Designing an antibody Fv against a nitrogenase-associated protein

The target is a nitrogenase-associated protein from Pseudomonadota. Its binding site spans helices and loops that mix acidic and hydrophobic side chains.

Target sequence: MATVHFWGKPGCQTNIRQQAILRAAGHELILHDLLHEAWSPQRLLDFFIDLPVEAWFNMNAPKVKSGEISPDLFDTSSALKAMIAEPILIRRPLIEIGTVRLAGFDAARLETLIGLNGKTVPDTCSASVAGHGGQAK

Starting antibody: VH: EVKLEESGGGLVQPGGSMKLSCVASRFTLLAVKINWVRQSPEKGLEWVAQIELVFSIIATHYAESVKGRFTISRDDSKSSVYLQMNNLRAEDTGIYYCTGGKSGNWGQGTLVTVSA VL: DIVMTQAAPSVPVTPGESVSISCRSSKSVLGYRRYIDLYWFLQRPGQSPQLLIYRLKFRNSGVPDRFSGSGSGTAFTLRISRVEAEDVGVYYCMQKLDDSGTFGAGTKLELK

This is the structural model for those sequences.
Amino acid sequence: MATVHFWGKPGCQTNIRQQAILRAAGHELILHDLLHEAWSPQRLLDFFIDLPVEAWFNMNAPKVKSGEISPDLFDTSSALKAMIAEPILIRRPLIEIGTVRLAGFDAARLETLIGLNGKTVPDTCSASVAGHGGQAK
Amino acid sequence: EVKLEESGGGLVQPGGSMKLSCVASRFTLLAVKINWVRQSPEKGLEWVAQIELVFSIIATHYAESVKGRFTISRDDSKSSVYLQMNNLRAEDTGIYYCTGGKSGNWGQGTLVTVSA
Amino acid sequence: DIVMTQAAPSVPVTPGESVSISCRSSKSVLGYRRYIDLYWFLQRPGQSPQLLIYRLKFRNSGVPDRFSGSGSGTAFTLRISRVEAEDVGVYYCMQKLDDSGTFGAGTKLELK
């Protein structure tokens, strides 16, 4: 049993399933709203330091899907500036367990660190698009 | 693939002026960082200037050797970045490249020769 | 001011061999949480520089995995395993602290 800090988007179905897997494995969740968190460049970089910049982005964000933003054109500083200005660009979820920081729901690594009882789910989240809602904000 | 193309180089006398252009194909310049880098036999590769646009905020930066003489600017309607070079000196001679996308995309370069 | 030194102006190599190219900074470029904004570029004869490695160890898109970067503090290395003929050219390191860049003088990789 571990205490898991989870930054996600309220209403994201993938994040909800990921939270359910963590609770079913016996872990305590502390939920945070990624979109309204007081991010700094240093705090975001703690989650991203071991990933290439392209992997920092929520590929389902409207500006990324439309091609207005191409993640491969950013460097570290420009990516962090963009994400602080528009947190919807941040890859979800961000996970903190003690001193460990993860970007995305890495089920294999979470199984090794804290146990998931062999369960897995997609590591990205998109807004529901069943033809009745809007796009992810 | 992003393509960058520089133009505007040529021969100019010391104290003269010249404007370089960098045209970007296949992407908007929104949230893009564009640099000018020059190359000469004497100094090798030397960073010159940067323009960054993250949403509505523009930032510009200059190497100390060109500060006050060079101005970087952008025109999004033409997908272009410019380098206005004033009061040119012999040491400004070189091939000028524009580069973007964490310096992963480079143009072919345009030669600037400052000679009496 | 940071000076980037590539002590070897050239390195001869036989295709198929592995080679390392060294770069040193005059002072530490280590940032917050081991963030090192160090780049490696290749300039082939008659071409513009091309990015190989950014942020010390990340390969740019399309760069083969036989290129790898490493280092700490003030000492940095580009390793090229199984060198191919198209790898000849001049290799530059660059550090980027506070959005300005400083290049090394380059190391020419030559076929024996």

Numbering is sequential along each chain. All structures and binding changes here are computational predictions, not laboratory observations. Each mutant is built on and compared with the baseline, the best design so far.

1. Problem: Light-chain Phe58 rests against target Asp50, Leu51 and Pro52. Is Phe58 to Glu bad news for binding? Solution: Yes, predicted binding suffers greatly, and the baseline stays. Glu only grazes target Pro52, and salt bridges to target Asp50 and Glu54 disappear. An acid probably suits this acidic patch poorly, and it cannot replace the ring's packing.

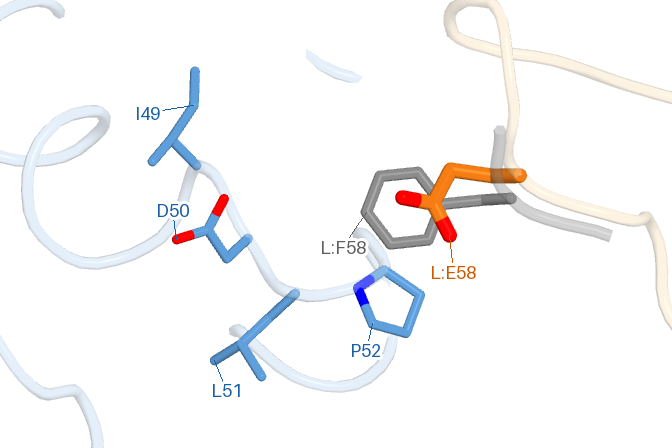
Light-chain Phe58 to Glu near target Asp50 and Pro52, with the old side chain gray, the new one orange and target residues blue. Here and below, any dashes link polar atoms that lie close in one sampled model; the text goes by what most predictions agree on, which may be fewer bonds.

2. Problem: Heavy-chain Leu30 contacts target Glu68, and light-chain Tyr39 grazes target Asp75. Do Leu30 to Phe and Tyr39 to Lys improve binding? Solution: No, predicted binding worsens, so both are dropped. Phe meets target Ile69, Lys finds no stable partner, and nearby heavy-chain contacts with target Ala82 and Leu89 vanish. Either substitution could be responsible.

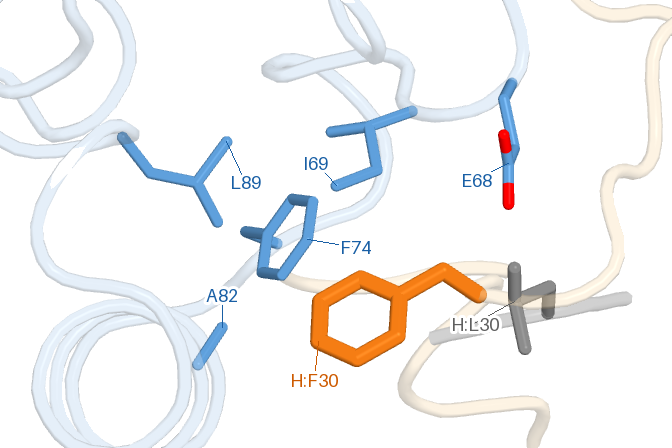
Heavy-chain Leu30 to Phe near target Glu68 and Ile69.

3. Problem: Light-chain Tyr32 touches target Gln42. Were the binder to carry Tyr32 to Phe, how would it fare? Solution: It is predicted to be on par with the baseline, which stays. Phe also reaches target Pro41, Leu45 and Leu80, while light-chain Asp99 loses its hydrogen bond to target Ser77. The hydroxyl seems dispensable, and the extra packing brings no net benefit.

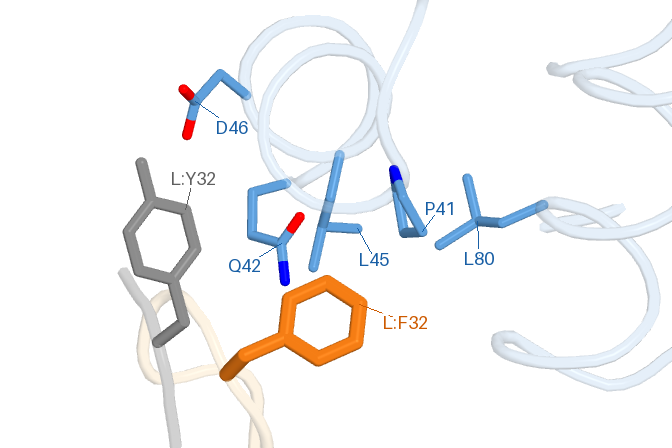
Light-chain Tyr32 to Phe near target Pro41, Gln42, Leu45 and Leu80.

4. Problem: Heavy-chain Lys102 forms a salt bridge with target Glu54 and touches target Asp75, while light-chain Arg34 has no lasting contact. Do Lys102 to Arg and Arg34 to Glu make a weaker binder? Solution: No, it is predicted to be stronger, and both enter the baseline. Arg keeps the bridge and adds hydrogen bonds to the backbone of target Asp72 and Phe74, while the new Glu stays unengaged. Arginine's extra hydrogen-bond donors are a plausible reason, though neither substitution is tested alone.

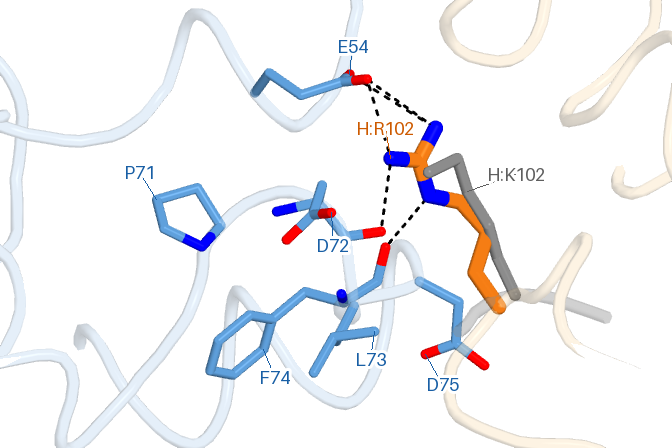
Heavy-chain Lys102 to Arg near target Glu54, Asp72 and Phe74.

5. Problem: Light-chain Tyr35 lies against target Leu45, Ile49 and Thr76, and light-chain Phe58 covers target Asp50 through Pro52. Do Tyr35 to Trp and Phe58 to Ser hurt binding? Solution: Yes, predicted binding suffers badly, and neither is kept. No reliable bound structure emerges, so the new contacts are unknown. Losing the Phe58 ring may matter, as in mutant 1, but the bulkier Trp could also contribute.

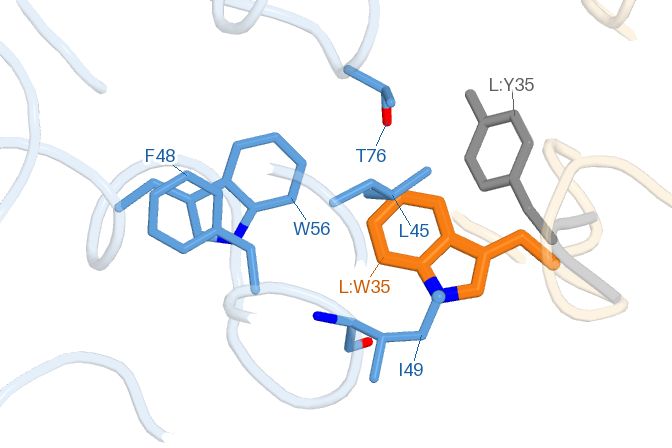
Light-chain Tyr35 to Trp, with target Leu45, Ile49 and Thr76.

6. Problem: Heavy-chain Lys33 forms a salt bridge with target Asp75 and a hydrogen bond with target Ser77, and light-chain Arg33 pairs with target Asp46. Are Lys33 to Pro and Arg33 to Leu a gain or a loss? Solution: A predicted gain, and both are carried forward. Pro sits against target Ser78, and Leu against target Pro41 and Gln42. Neighboring heavy-chain contacts also rearrange. Packing may outweigh the two lost salt bridges, whose charges are costly to strip of water, but the credit cannot be divided.

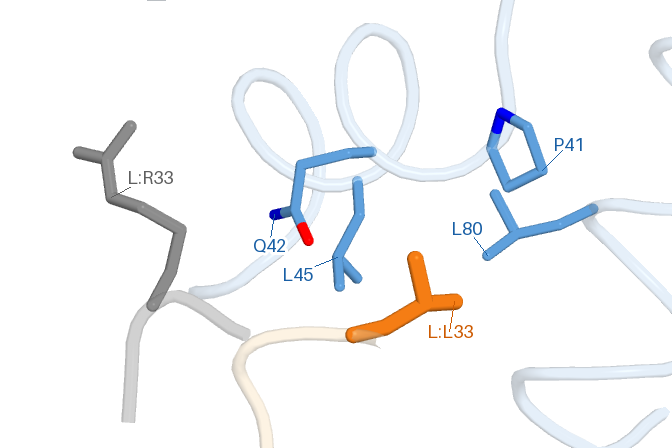
Light-chain Arg33 to Leu near target Pro41 and Gln42, with the old binder laid onto the new pose.

7. Problem: Heavy-chain Thr28 contacts target Glu68, and heavy-chain Ala31 just brushes target Phe74. Are Thr28 to Ser and Ala31 to Phe bad news? Solution: Yes, predicted binding suffers, and the baseline stands. Ser hydrogen-bonds to the backbone of target Glu68, and Phe reaches target Ile69, Phe74, Ala82, Ala85 and Glu86. However, heavy-chain Leu29 and Val32 lose target Leu73, suggesting that the loop shifts to accommodate the ring.

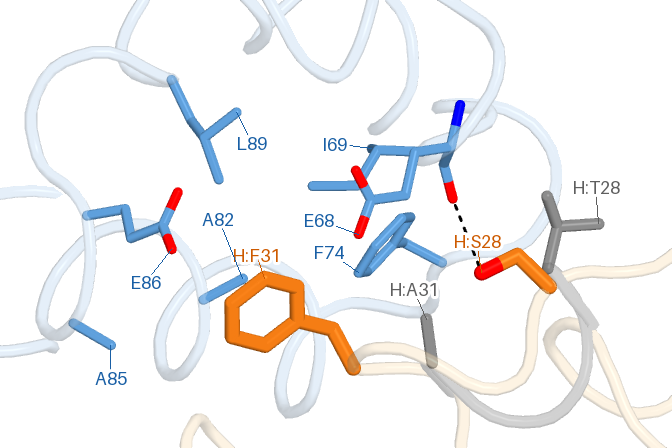
Heavy-chain Thr28 to Ser and Ala31 to Phe near target Glu68, Ile69 and Phe74.

8. Problem: Does heavy-chain Thr28 to Ser alone, at the contact with target Glu68, improve binding? Solution: No, the prediction is roughly neutral, and Thr stays. Ser only skims target Gly67, Glu68, Ser70 and Leu73, so the threonine methyl apparently matters little.

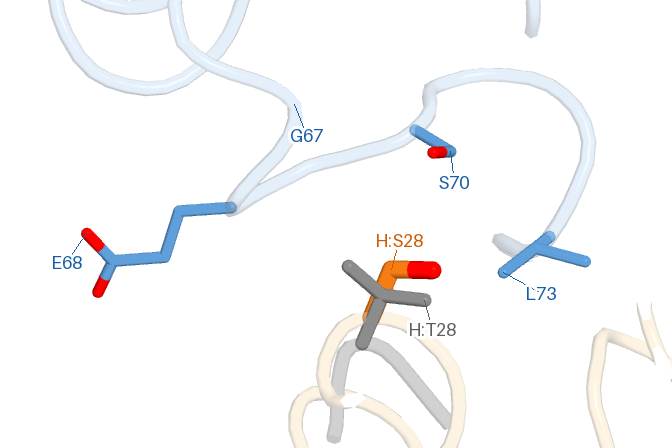
Heavy-chain Thr28 to Ser near target Gly67, Glu68, Ser70 and Leu73.

9. Problem: Heavy-chain Ala31 brushes target Phe74, and heavy-chain Val32 rests on target Leu73 and Phe74. How would Ala31 to Phe with Val32 to Ile fare? Solution: The pair is predicted to be worse than the baseline and is dropped. Ile keeps both of valine's partners. Phe fills the same patch as before, and heavy-chain Leu29 again loses target Leu73, which casts suspicion on the ring.

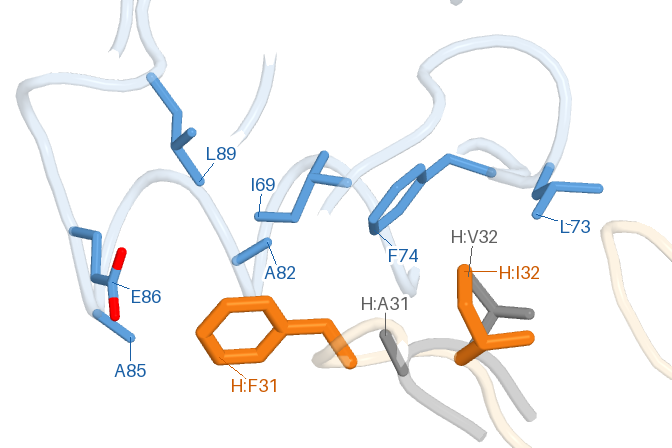
Heavy-chain Ala31 to Phe and Val32 to Ile near target Ile69, Leu73 and Phe74.

10. Problem: Heavy-chain Ala31 scarcely reaches target Phe74. Is Ala31 to Phe alone a gain or a loss? Solution: A predicted loss, so Ala stays. Phe makes the same broad contacts, but heavy-chain Phe27 leaves target Glu68 and heavy-chain Leu29 leaves target Leu73. On this baseline, rearranging the neighbors seems to cost more than the ring earns.

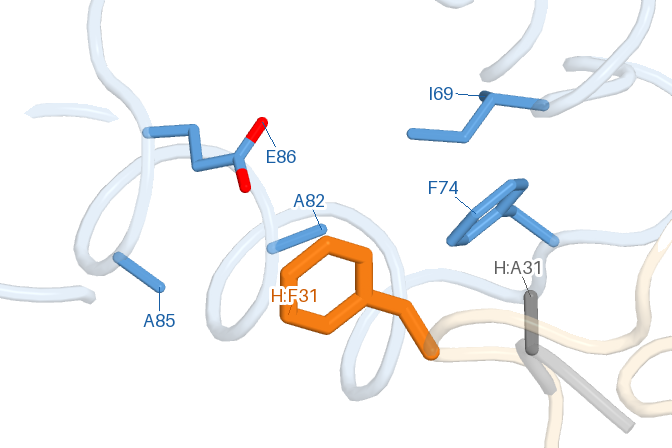
Heavy-chain Ala31 to Phe near target Ile69, Phe74 and Ala85.

11. Problem: Light-chain Gly31 has no stable contact with the target. Does Gly31 to Asn make a weaker binder? Solution: No, it is predicted to be stronger and becomes the baseline. Asn makes no stable contact either. Light-chain Glu34 lets go of target Gln42, and light-chain Asp37 approaches the like-charged target Asp75. These contacts do not explain the gain, though replacing glycine may restrain the loop.

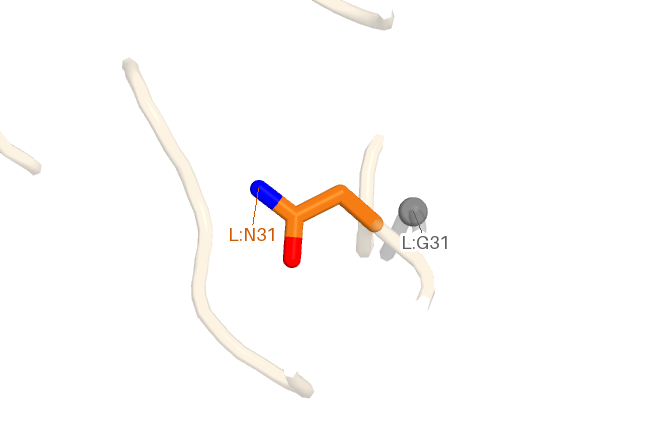
Light-chain Gly31 to Asn, with no target residue close enough to draw.

12. Problem: Heavy-chain Val32 contacts target Leu73 and Phe74, and heavy-chain Glu52 forms a salt bridge with target Lys81. Do Val32 to Ile and Glu52 to Pro hurt binding? Solution: Yes, predicted binding suffers, and neither is kept. Ile holds only target Leu73, Pro has no lasting partner, and heavy-chain Val54 also loses target Lys81. A loosened grip on that lysine is a plausible cause, although the substitutions are not separated.

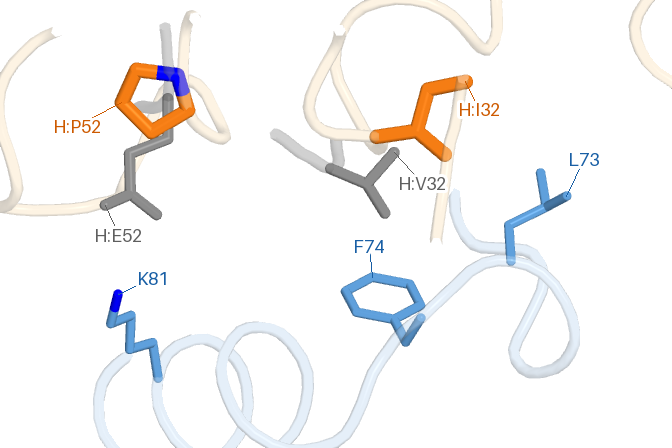
Heavy-chain Val32 to Ile and Glu52 to Pro near target Leu73, Phe74 and Lys81.

13. Problem: Heavy-chain Phe55 lies on target Ile84 and Ala85, and light-chain Tyr32 now only grazes target Gln42. Are Phe55 to Tyr and Tyr32 to Asp bad news? Solution: No, the prediction is neutral, and the baseline is unchanged. Both positions keep their contacts, suggesting that either ring serves at the first and that little is required of the second.

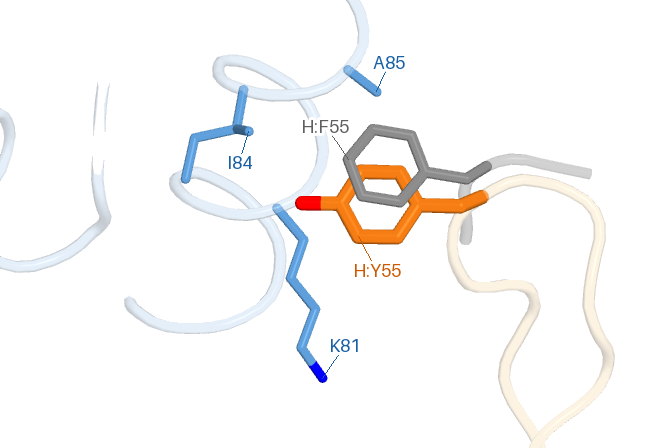
Heavy-chain Phe55 to Tyr near target Lys81, Ile84 and Ala85.

14. Problem: Heavy-chain Val32 touches target Leu73 and Phe74, while heavy-chain Arg102 bonds to target Glu54 and the target backbone from Asp72 through Phe74. Do Val32 to Phe and Arg102 to Thr improve binding? Solution: No, predicted binding is far worse, and both are dropped. Phe keeps valine's partners, but Thr merely rests against target Asp75. Losing arginine's salt bridge and hydrogen bonds is the likelier cause, though the larger ring may share the blame.

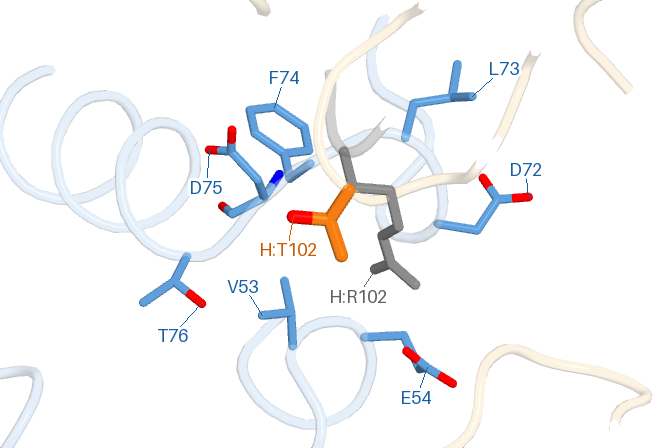
Heavy-chain Arg102 to Thr near target Glu54, Asp72, Phe74 and Asp75.

15. Problem: Light-chain Tyr32 grazes target Gln42. Light-chain Tyr54, a framework residue, leans on target Val53 and hydrogen-bonds to its backbone and to target Glu54. How would Tyr32 to Gly with Tyr54 to His fare? Solution: The pair is predicted to be far worse than the baseline, which stays. Gly still grazes target Gln42, but His makes no stable contact, and light-chain Arg55 loses its packing against target Thr76. His is probably too short to replace tyrosine, although Gly could also loosen its loop.

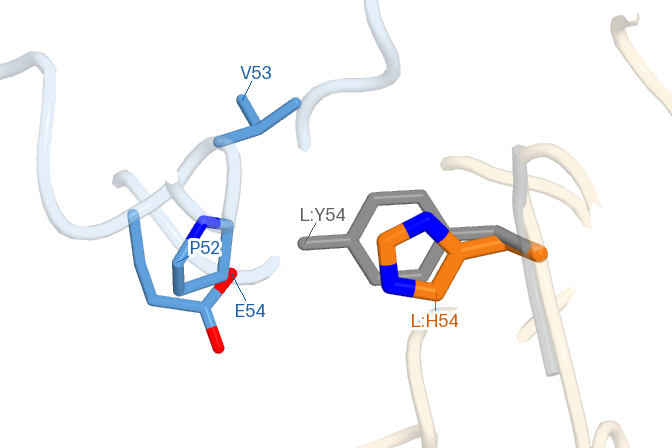
Light-chain Tyr54 to His near target Pro52, Val53 and Glu54.

16. Problem: Heavy-chain Phe27 rests on target Glu68, and light-chain Tyr54 bonds to target Val53 and Glu54. Are Phe27 to Tyr and Tyr54 to Val a gain or a loss? Solution: A large predicted loss, so neither is kept. The new Tyr only skims target Gly67 and Glu68, and Val finds no lasting partner. Two severe losses now share the removal of light-chain Tyr54, suggesting that its reach and hydroxyl matter, though neither mutant isolates it.

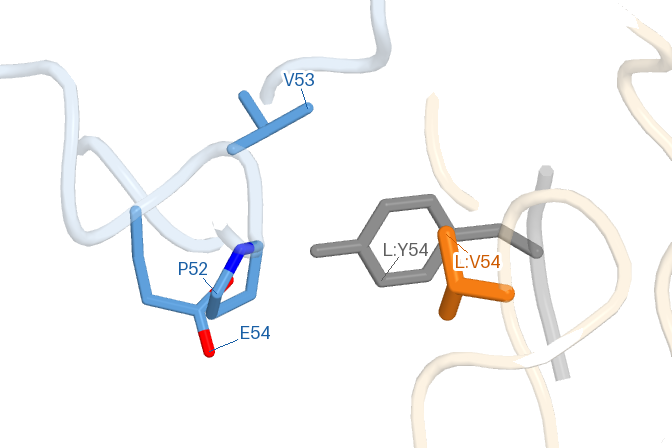
Light-chain Tyr54 to Val near target Pro52, Val53 and Glu54.

17. Problem: Heavy-chain Thr28 contacts target Glu68, and heavy-chain Ala31 brushes target Glu68, Ile69 and Phe74. On the present baseline, do Thr28 to Ser and Ala31 to Phe hurt binding? Solution: No, the prediction is essentially neutral, and the baseline stays. Ser keeps its contact and Phe fills its usual patch, while heavy-chain Val32 loses target Phe74. Unlike in mutants 7, 9 and 10, heavy-chain Leu29 retains target Leu73, which may explain why the ring is tolerated here.

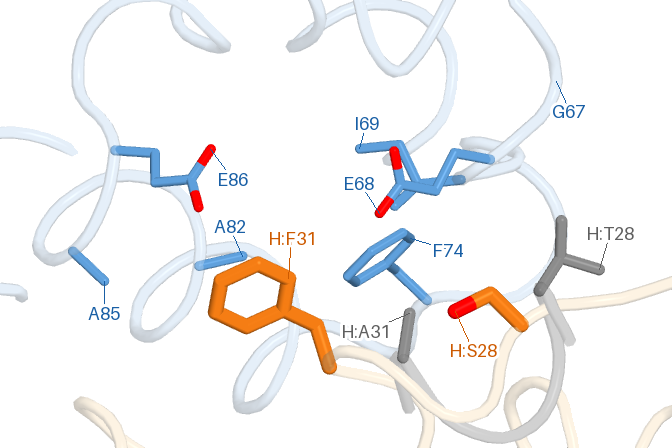
Heavy-chain Thr28 to Ser and Ala31 to Phe near target Glu68, Ile69 and Phe74.

The best design is mutant 11, predicted to bind far better than the starting antibody, with a confidently modelled interface. It carries heavy-chain Lys33 to Pro and Lys102 to Arg, and light-chain Gly31 to Asn, Arg33 to Leu and Arg34 to Glu.

Final sequence: VH: EVKLEESGGGLVQPGGSMKLSCVASRFTLLAVPINWVRQSPEKGLEWVAQIELVFSIIATHYAESVKGRFTISRDDSKSSVYLQMNNLRAEDTGIYYCTGGRSGNWGQGTLVTVSA VL: DIVMTQAAPSVPVTPGESVSISCRSSKSVLNYLEYIDLYWFLQRPGQSPQLLIYRLKFRNSGVPDRFSGSGSGTAFTLRISRVEAEDVGVYYCMQKLDDSGTFGAGTKLELK

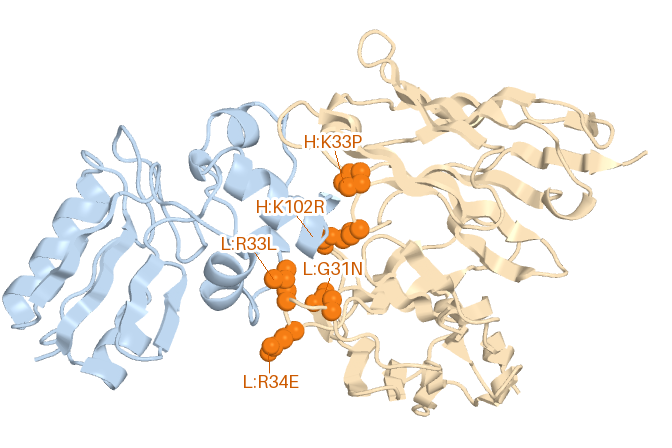
The final complex, with the target pale blue, the binder pale orange and side chains that differ from the start as orange spheres.

The predictions favor a binder that meets target Glu54 and the nearby backbone with long hydrogen-bonding side chains, namely heavy-chain Arg102 and light-chain Tyr54. They also favor an aromatic ring at light-chain 58, over target Asp50 through Pro52, and probably an acid at heavy-chain 52, facing target Lys81. Not every salt bridge is needed, since heavy-chain Pro33 and light-chain Leu33 together outdo the charged originals. Asn is preferred to Gly at light-chain 31 despite making no stable contact, while heavy-chain 28 and 55 and light-chain 32 tolerate some variation.

The predictions argue against shortening heavy-chain Arg102 or light-chain Tyr54, and against placing an acid at light-chain 58. They also discourage adding bulk merely to gain contacts: Phe at heavy-chain 31 touches much more of the target than Ala, yet is neutral at best.